Nanobody variants against an MmcQ/YjbR family DNA-binding protein

The target is an MmcQ/YjbR family DNA-binding protein, or possibly one domain of it, with this sequence: MHETAKRLALELPFVELCWPFGPEFDVFKIGGKIFMLSSELCGVPFINLKSDPQKSLLNQQIYPSIKPGYHMNKKHWISVYPGDEISEALLHDLINDSWNLVIDGLAKRDQKRLRPDSTVNQ

The binder is a nanobody (VHH) that starts from this sequence: QLQLVESGGGLVQPGGSLRLSCEASGSISDIPILAWYRQAPGKQRELVAWINSGGSTYYADSVKGRFTISRDNAKNTVYLQMNSLRPEDTAIYYCAALILGRHDNGIHWGKGTPVTVSS

The two are predicted to dock like this:
Amino acid sequence: MHETAKRLALELPFVELCWPFGPEFDVFKIGGKIFMLSSELCGVPFINLKSDPQKSLLNQQIYPSIKPGYHMNKKHWISVYPGDEISEALLHDLINDSWNLVIDGLAKRDQKRLRPDSTVNQ
Amino acid sequence: QLQLVESGGGLVQPGGSLRLSCEASGSISDIPILAWYRQAPGKQRELVAWINSGGSTYYADSVKGRFTISRDNAKNTVYLQMNSLRPEDTAIYYCAALILGRHDNGIHWGKGTPVTVSS
């Protein structure tokens, strides 16, 4: 799960991987803001992602491995635990959604810089 | 508050088998990860196995093929079947529930059950 998520996150443009909380926490930023955190809880991997509150609640009902965000704002963040129900396709969608949501919260100048040939919206 | 109570530990000869049980005080069906850890004297606690709510499992390399984790949601119990036991399996075994979310702060630990593998 960690390696797949890392690959998918780094395929997105302008992503910075850093360790502001120490080497145990892979932190993925866009525009200076976190969109994905990858770590372990006593040897069990998990991933934190930003999510729309309504989509977050739906995903938590559908996928047992998706829970409210650990150490993050629980309304806007989810935690993803390992499990067979967490396909690469689902992980790809969740990571892209988080990346876009974080960009949408930036100043308009930064949105244009991070999406030079795309709409600034969403 | 979720409470976890382990049982089934004891003294066993090398090559023997034990089945550990962990009974929860409440429902385990929505707990994302149930796990067994172990701690040998003078060592750090290590992950042995976990099972998720969908039935996916993980085993540490040192126990793969010898140990089997399972869950019975109707009995609110998680099990660790330990076969082909070796002296290096000697440890205190801890049941754990990884509950991240609304009210709890990560891991709920059982009190442990000792396992000694010796002739």

Numbering is sequential along each chain and follows no antibody scheme. The site on the target includes the strand residues L41, V44 and K67 and the loop residues C42, P64, S65, Y70 and Y81 through E85. It offers a largely hydrophobic patch and a loop carrying the acidic pair D84 and E85. All structures and outcomes here are computed predictions, judged at the binding interface, and none is measured.

In the starting design, the binder's CDR3 covers the hydrophobic patch, with L98 against target L41 and V44, L100 against L41, Y70 and Y81, and I107 against L41 and C42. Framework Y37 also meets target C42. In CDR1, P32 rests on target K67 and Y81, and I33 on V44. From CDR2, W50, N52 and S56 engage the target loop from P82 to D84. Replacements are always in the binder, and each round is compared with the baseline, meaning the best design up to that point.

Round 1 makes S56Y/N105W in the starting design, and predicted affinity is far lower. Binder S56 lies against target G83 and D84, hydrogen bonding to both the backbone and side chain of D84, while N105 only grazes target Y70. The variant cannot be placed reliably, so its contacts are unknown. Tyrosine may be too bulky for the serine's close approach to the loop, though the tryptophan could also contribute.

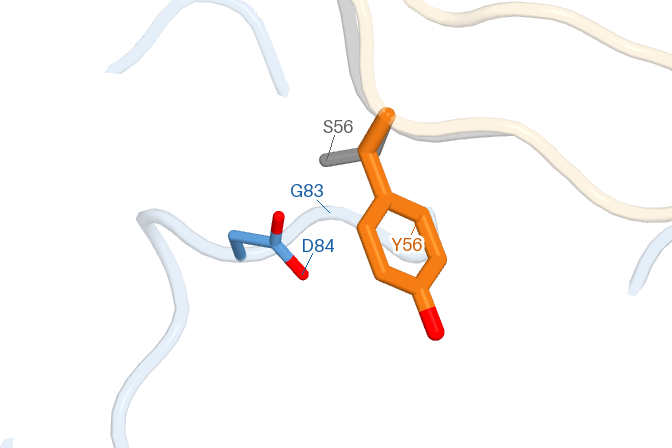
S56Y is overlaid on the baseline pose near target G83 and D84, with the old side chain in gray, the new one in orange and target residues in blue. Here and below, any dashes link polar atoms that lie close in one sampled model; the text goes by what most predictions agree on, which may be fewer bonds.

Round 2, P32A/S56Y, also gives much lower predicted affinity. Besides changing S56, it removes the proline ring that sits against target K67 and Y81 and probably stiffens CDR1. Again no dependable complex emerges. S56Y is the common factor so far, but it has a partner each time.

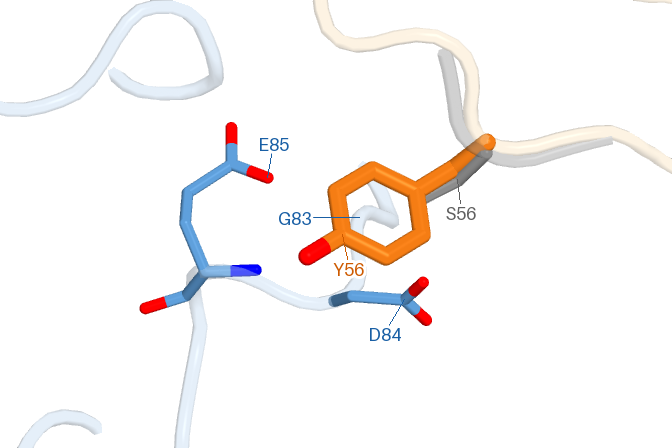
S56Y is superimposed on the baseline pose beside target G83, D84 and E85.

With L98W/L100M in round 3, predicted affinity falls far below the baseline. Both leucines touch target L41, with L98 reaching V44 and L100 reaching Y70 and Y81. The variant's placement is uncertain. A plausible reading is that tryptophan crowds the patch, that flexible methionine fills it less well than branched leucine, or both.

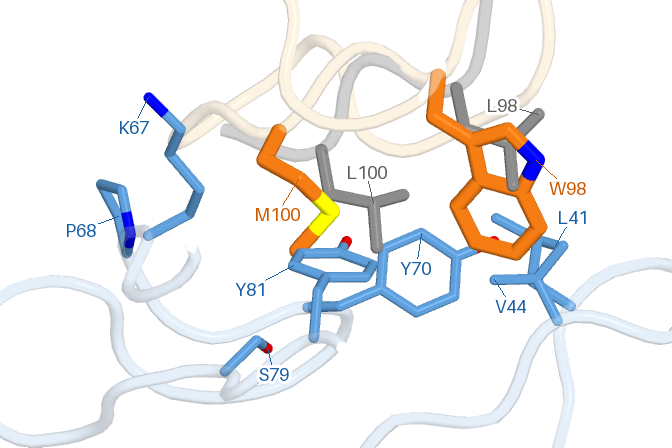
L98W and L100M are laid onto the baseline pose among target residues including L41, V44, Y70 and Y81.

Round 4 tries S56H/L98F, for which predicted affinity is much lower. Rings replace both the small hydroxyl side chain at target D84 and the aliphatic one at L41 and V44, and the model settles on no trustworthy arrangement. Phenylalanine is still hydrophobic, so any cost at position 98 would probably come from shape.

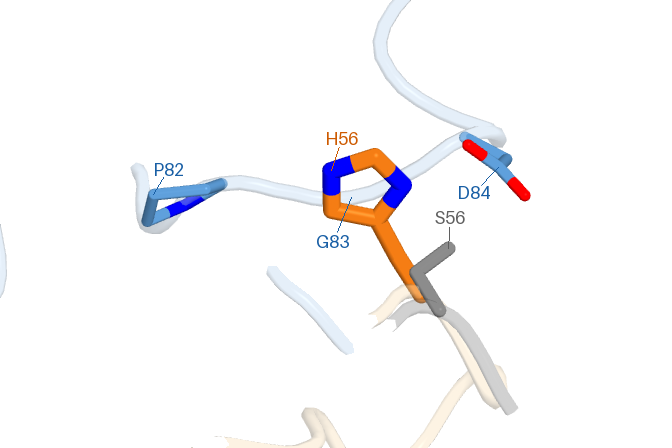
S56H is shown with target P82, G83 and D84.

In round 5, I33V/S56R leaves predicted affinity far lower. Valine shortens the side chain that meets target V44. Arginine might seem a good partner for target D84, but there is no reliable structure to show such a pairing. Its length may be unsuitable where serine reaches the backbone at close range.

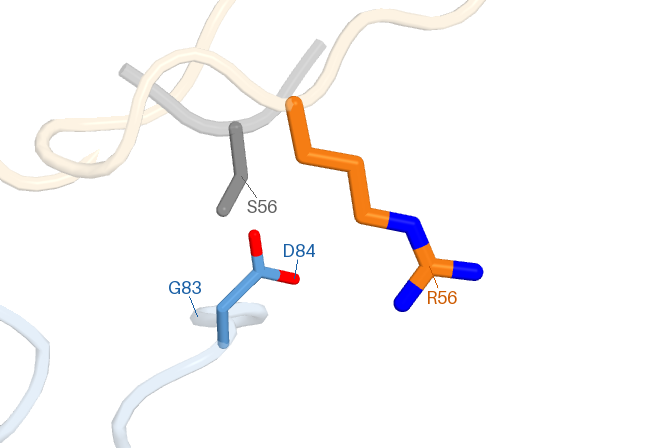
S56R appears next to target G83 and D84.

Round 6 introduces W50L/I107F, and predicted affinity is again much lower. Binder W50 lies against target P82, a commonly favorable pairing of an aromatic face with a proline ring, and I107 touches target L41 and C42. Leucine gives up that face while phenylalanine adds bulk, but the variant's position is too doubtful to show what either does.

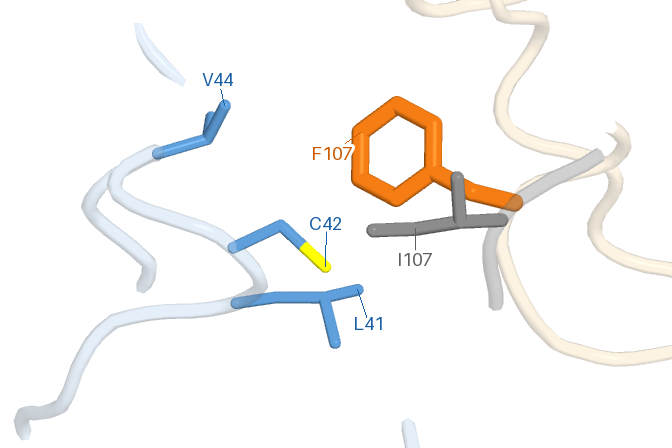
I107F is drawn with target L41, C42 and V44.

For P32T/W50L in round 7, predicted affinity is lower. The binder loses the proline against target K67 and Y81 along with the tryptophan against P82, and the new contacts cannot be read with confidence. The drop is smaller than in round 6, which shares W50L, suggesting that P32T costs less than I107F in that setting.

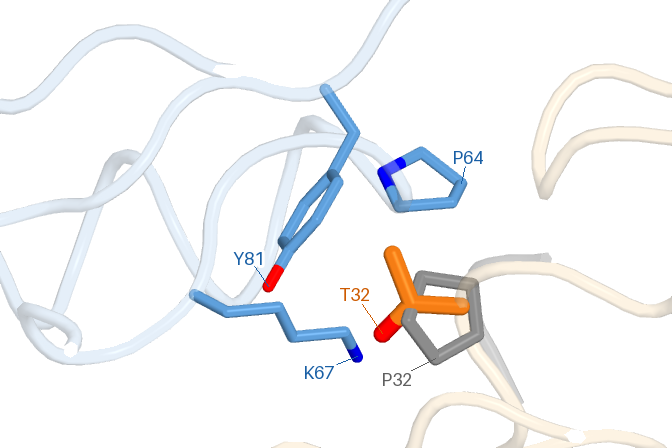
P32T is overlaid on the baseline pose near target P64, K67 and Y81.

Round 8 makes S53G/G54M, and predicted affinity is higher. Binder position 53 only brushes target P64 before and after. G54 has no consistent contact, whereas M54 lies against target P64 and E85, and binder W50 gains a contact with V44. The added surface is a likely contributor, although glycine at 53 may also help CDR2 turn. Both replacements are carried into the new baseline.

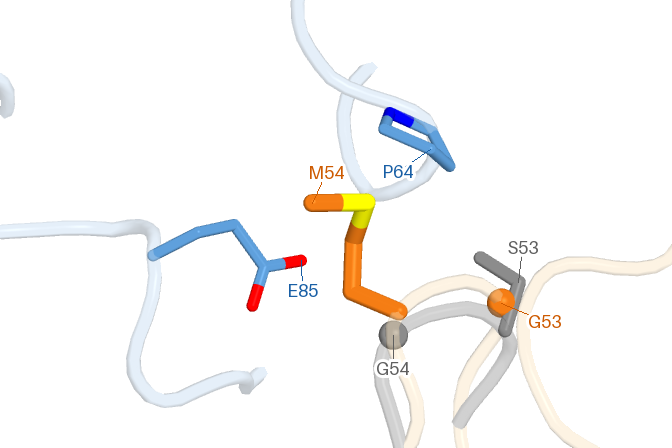
S53G and G54M are shown beside target P64 and E85.

Round 9 tests W50I/M54R, with much lower predicted affinity as the result. It removes the tryptophan now spanning target V44 and P82 and the methionine at P64 and E85. Arginine could in principle pair with E85, but the binder has no well-defined placement. Every replacement of W50 has come with a loss, which points to a need for its broad ring.

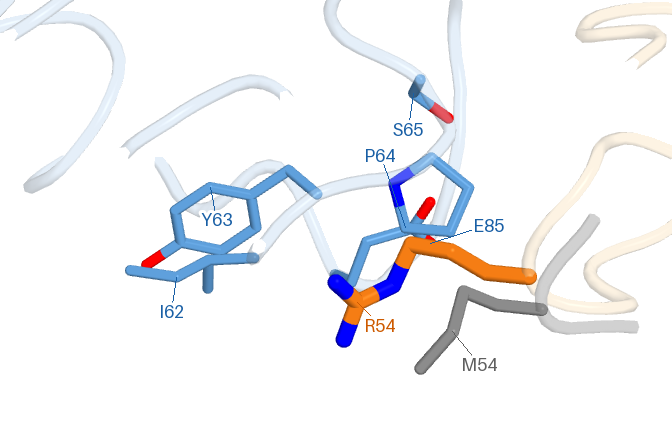
M54R is superimposed on the baseline pose with target I62, Y63, P64, S65 and E85.

D30Q/L98Y, in round 10, puts predicted affinity far below the baseline. Binder Q30 keeps the backbone hydrogen bond to target K67. Y98 still touches target L41 and V44 and adds a hydrogen bond to the L41 backbone, but the binder shifts. Taken with L98W and L98F, this suggests that an aromatic ring fits poorly here, even when it brings an extra hydrogen bond.

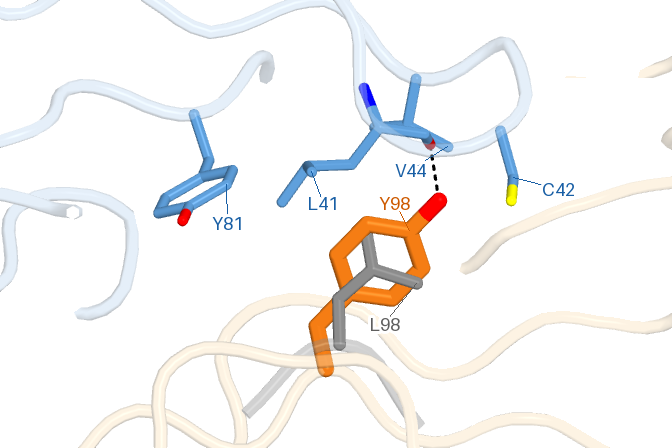
L98Y is shown among target L41, C42, V44 and Y81.

Round 11 exchanges two polar side chains with N52S/S56N, and predicted affinity is lower. In the baseline, binder N52 hydrogen bonds to target S65, E85 and the P82 backbone, and S56 to the D84 backbone. The variant binds in a different orientation, with S52 grazing target L41 and N56 grazing L41 and C42. Polarity alone seems insufficient, presumably because these bonds depend on side-chain length and geometry.

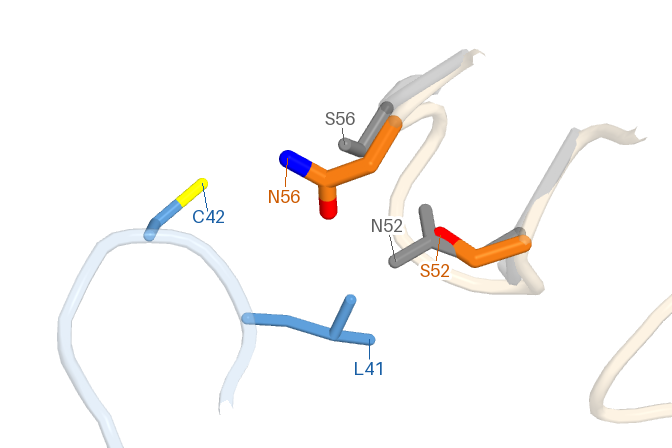
N52S and S56N are shown near target L41 and C42, with the old binder laid onto the new pose.

In round 12, D30G/M54G gives lower predicted affinity. The backbone bond from position 30 to target K67 survives, but G54 loses the methionine's contacts with P64 and E85. The contact of binder I33 with target P82 and the bond from N52 to E85 also disappear. A side chain at 54 may help seat its neighbors, though extra flexibility from G30 could matter too.

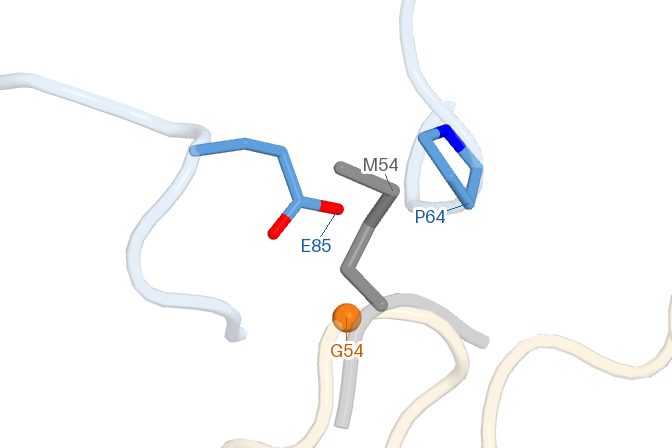
M54G is drawn beside target P64 and E85.

Round 13 changes the same positions with D30W/M54S, and predicted affinity is higher. Binder S54 trades the methionine's packing for a hydrogen bond to target E85, whose carboxylate is a natural partner for a hydroxyl. W30 shows only the existing backbone bond to K67, so the contacts reveal no role for its ring. The serine is the more visible explanation, but the effects are not separated. This variant, still carrying G53, becomes the baseline.

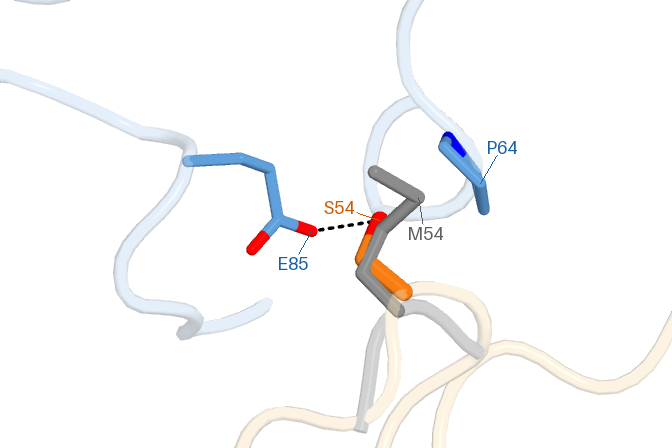
M54S is drawn beside target P64 and E85.

With I31Y/N52D in round 14, predicted affinity is much lower. Binder I31 has no stable contact, and Y31 only skims target H71 in a changed binding mode. D52 keeps none of the asparagine's bonds to target S65, E85 and P82. Aspartate lacks the amide's hydrogen bond donor and would bring negative charge near E85, which could explain the loss.

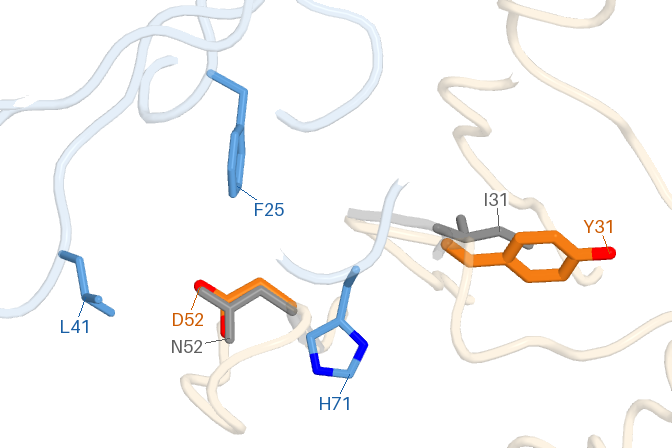
I31Y and N52D appear with target F25, L41 and H71, with the old binder superimposed on the new pose.

Round 15 makes W30D/P32Y, and predicted affinity comes out far lower. The binder sits differently: position 30 leaves target K67 for N73, and Y32 lies against L37, H71 and M72 instead of K67 and Y81. Earlier baselines hold the usual pose with D30, so replacing the compact proline is the likelier cause.

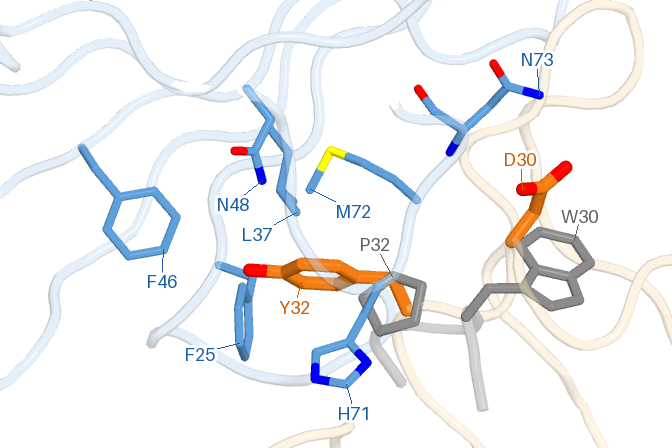
W30D and P32Y are shown with target residues including L37, H71, M72 and N73, with the old binder overlaid on the new pose.

For W30D/R102E in round 16, predicted affinity is much lower. D30 retains the backbone bond to target K67. Binder R102 lies against target Y70 and bonds to it through its own backbone, whereas E102 makes only glancing contact with K74. The binder shifts, and its L47 loses contact with target V44. Long, positively charged arginine probably suits the tyrosine ring better than glutamate, though losing W30 may share the cost.

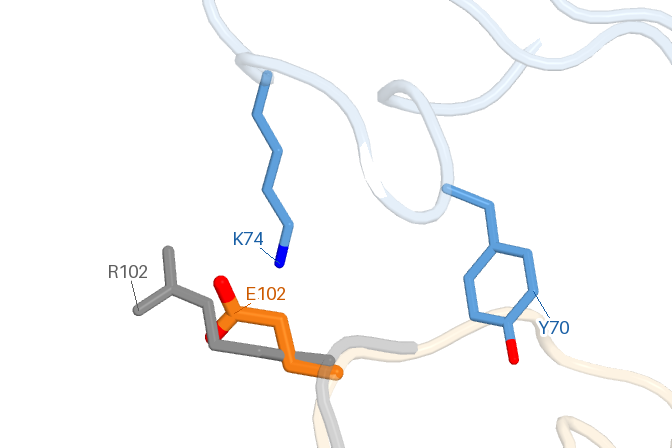
R102E is shown with target Y70 and K74.

The best design overall is that of round 13, which carries D30W/S53G/G54S relative to the start. Its predicted affinity is far higher than the starting design's, and its interface is modelled with confidence. Its sequence is: QLQLVESGGGLVQPGGSLRLSCEASGSISWIPILAWYRQAPGKQRELVAWINGSGSTYYADSVKGRFTISRDNAKNTVYLQMNSLRPEDTAIYYCAALILGRHDNGIHWGKGTPVTVSS

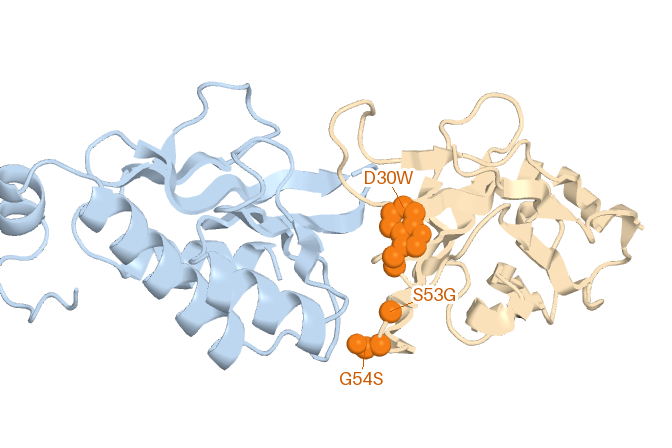
The whole final complex has the target in pale blue and the binder in pale orange, with side chains that differ from the start as orange spheres.

The predictions favor a binder that covers the target's hydrophobic patch with branched aliphatic side chains: L98 on L41 and V44, L100 on L41, F46, Y70 and Y81, and I107 on L41 and C42, supported by binder I33, Y37 and L47. They also favor keeping compact P32 against target K67 and Y81, broad aromatic W50 across V44 and P82, and R102 against Y70. At the target's acidic loop they favor short, neutral hydrogen bond donors, namely binder N52, S54 and S56, all of which reach E85 in the final design. Binder W30 and G53 belong to the best combination, though their own contributions are unclear.

The predictions argue against aromatic rings at binder position 98, larger side chains at 56, aliphatic substitutes at 50, acidic residues at 52 or 102, a shortened side chain at 52, and loss of the proline at 32. Because every round pairs two replacements, these preferences for single positions remain inferences, best supported where several variants agree.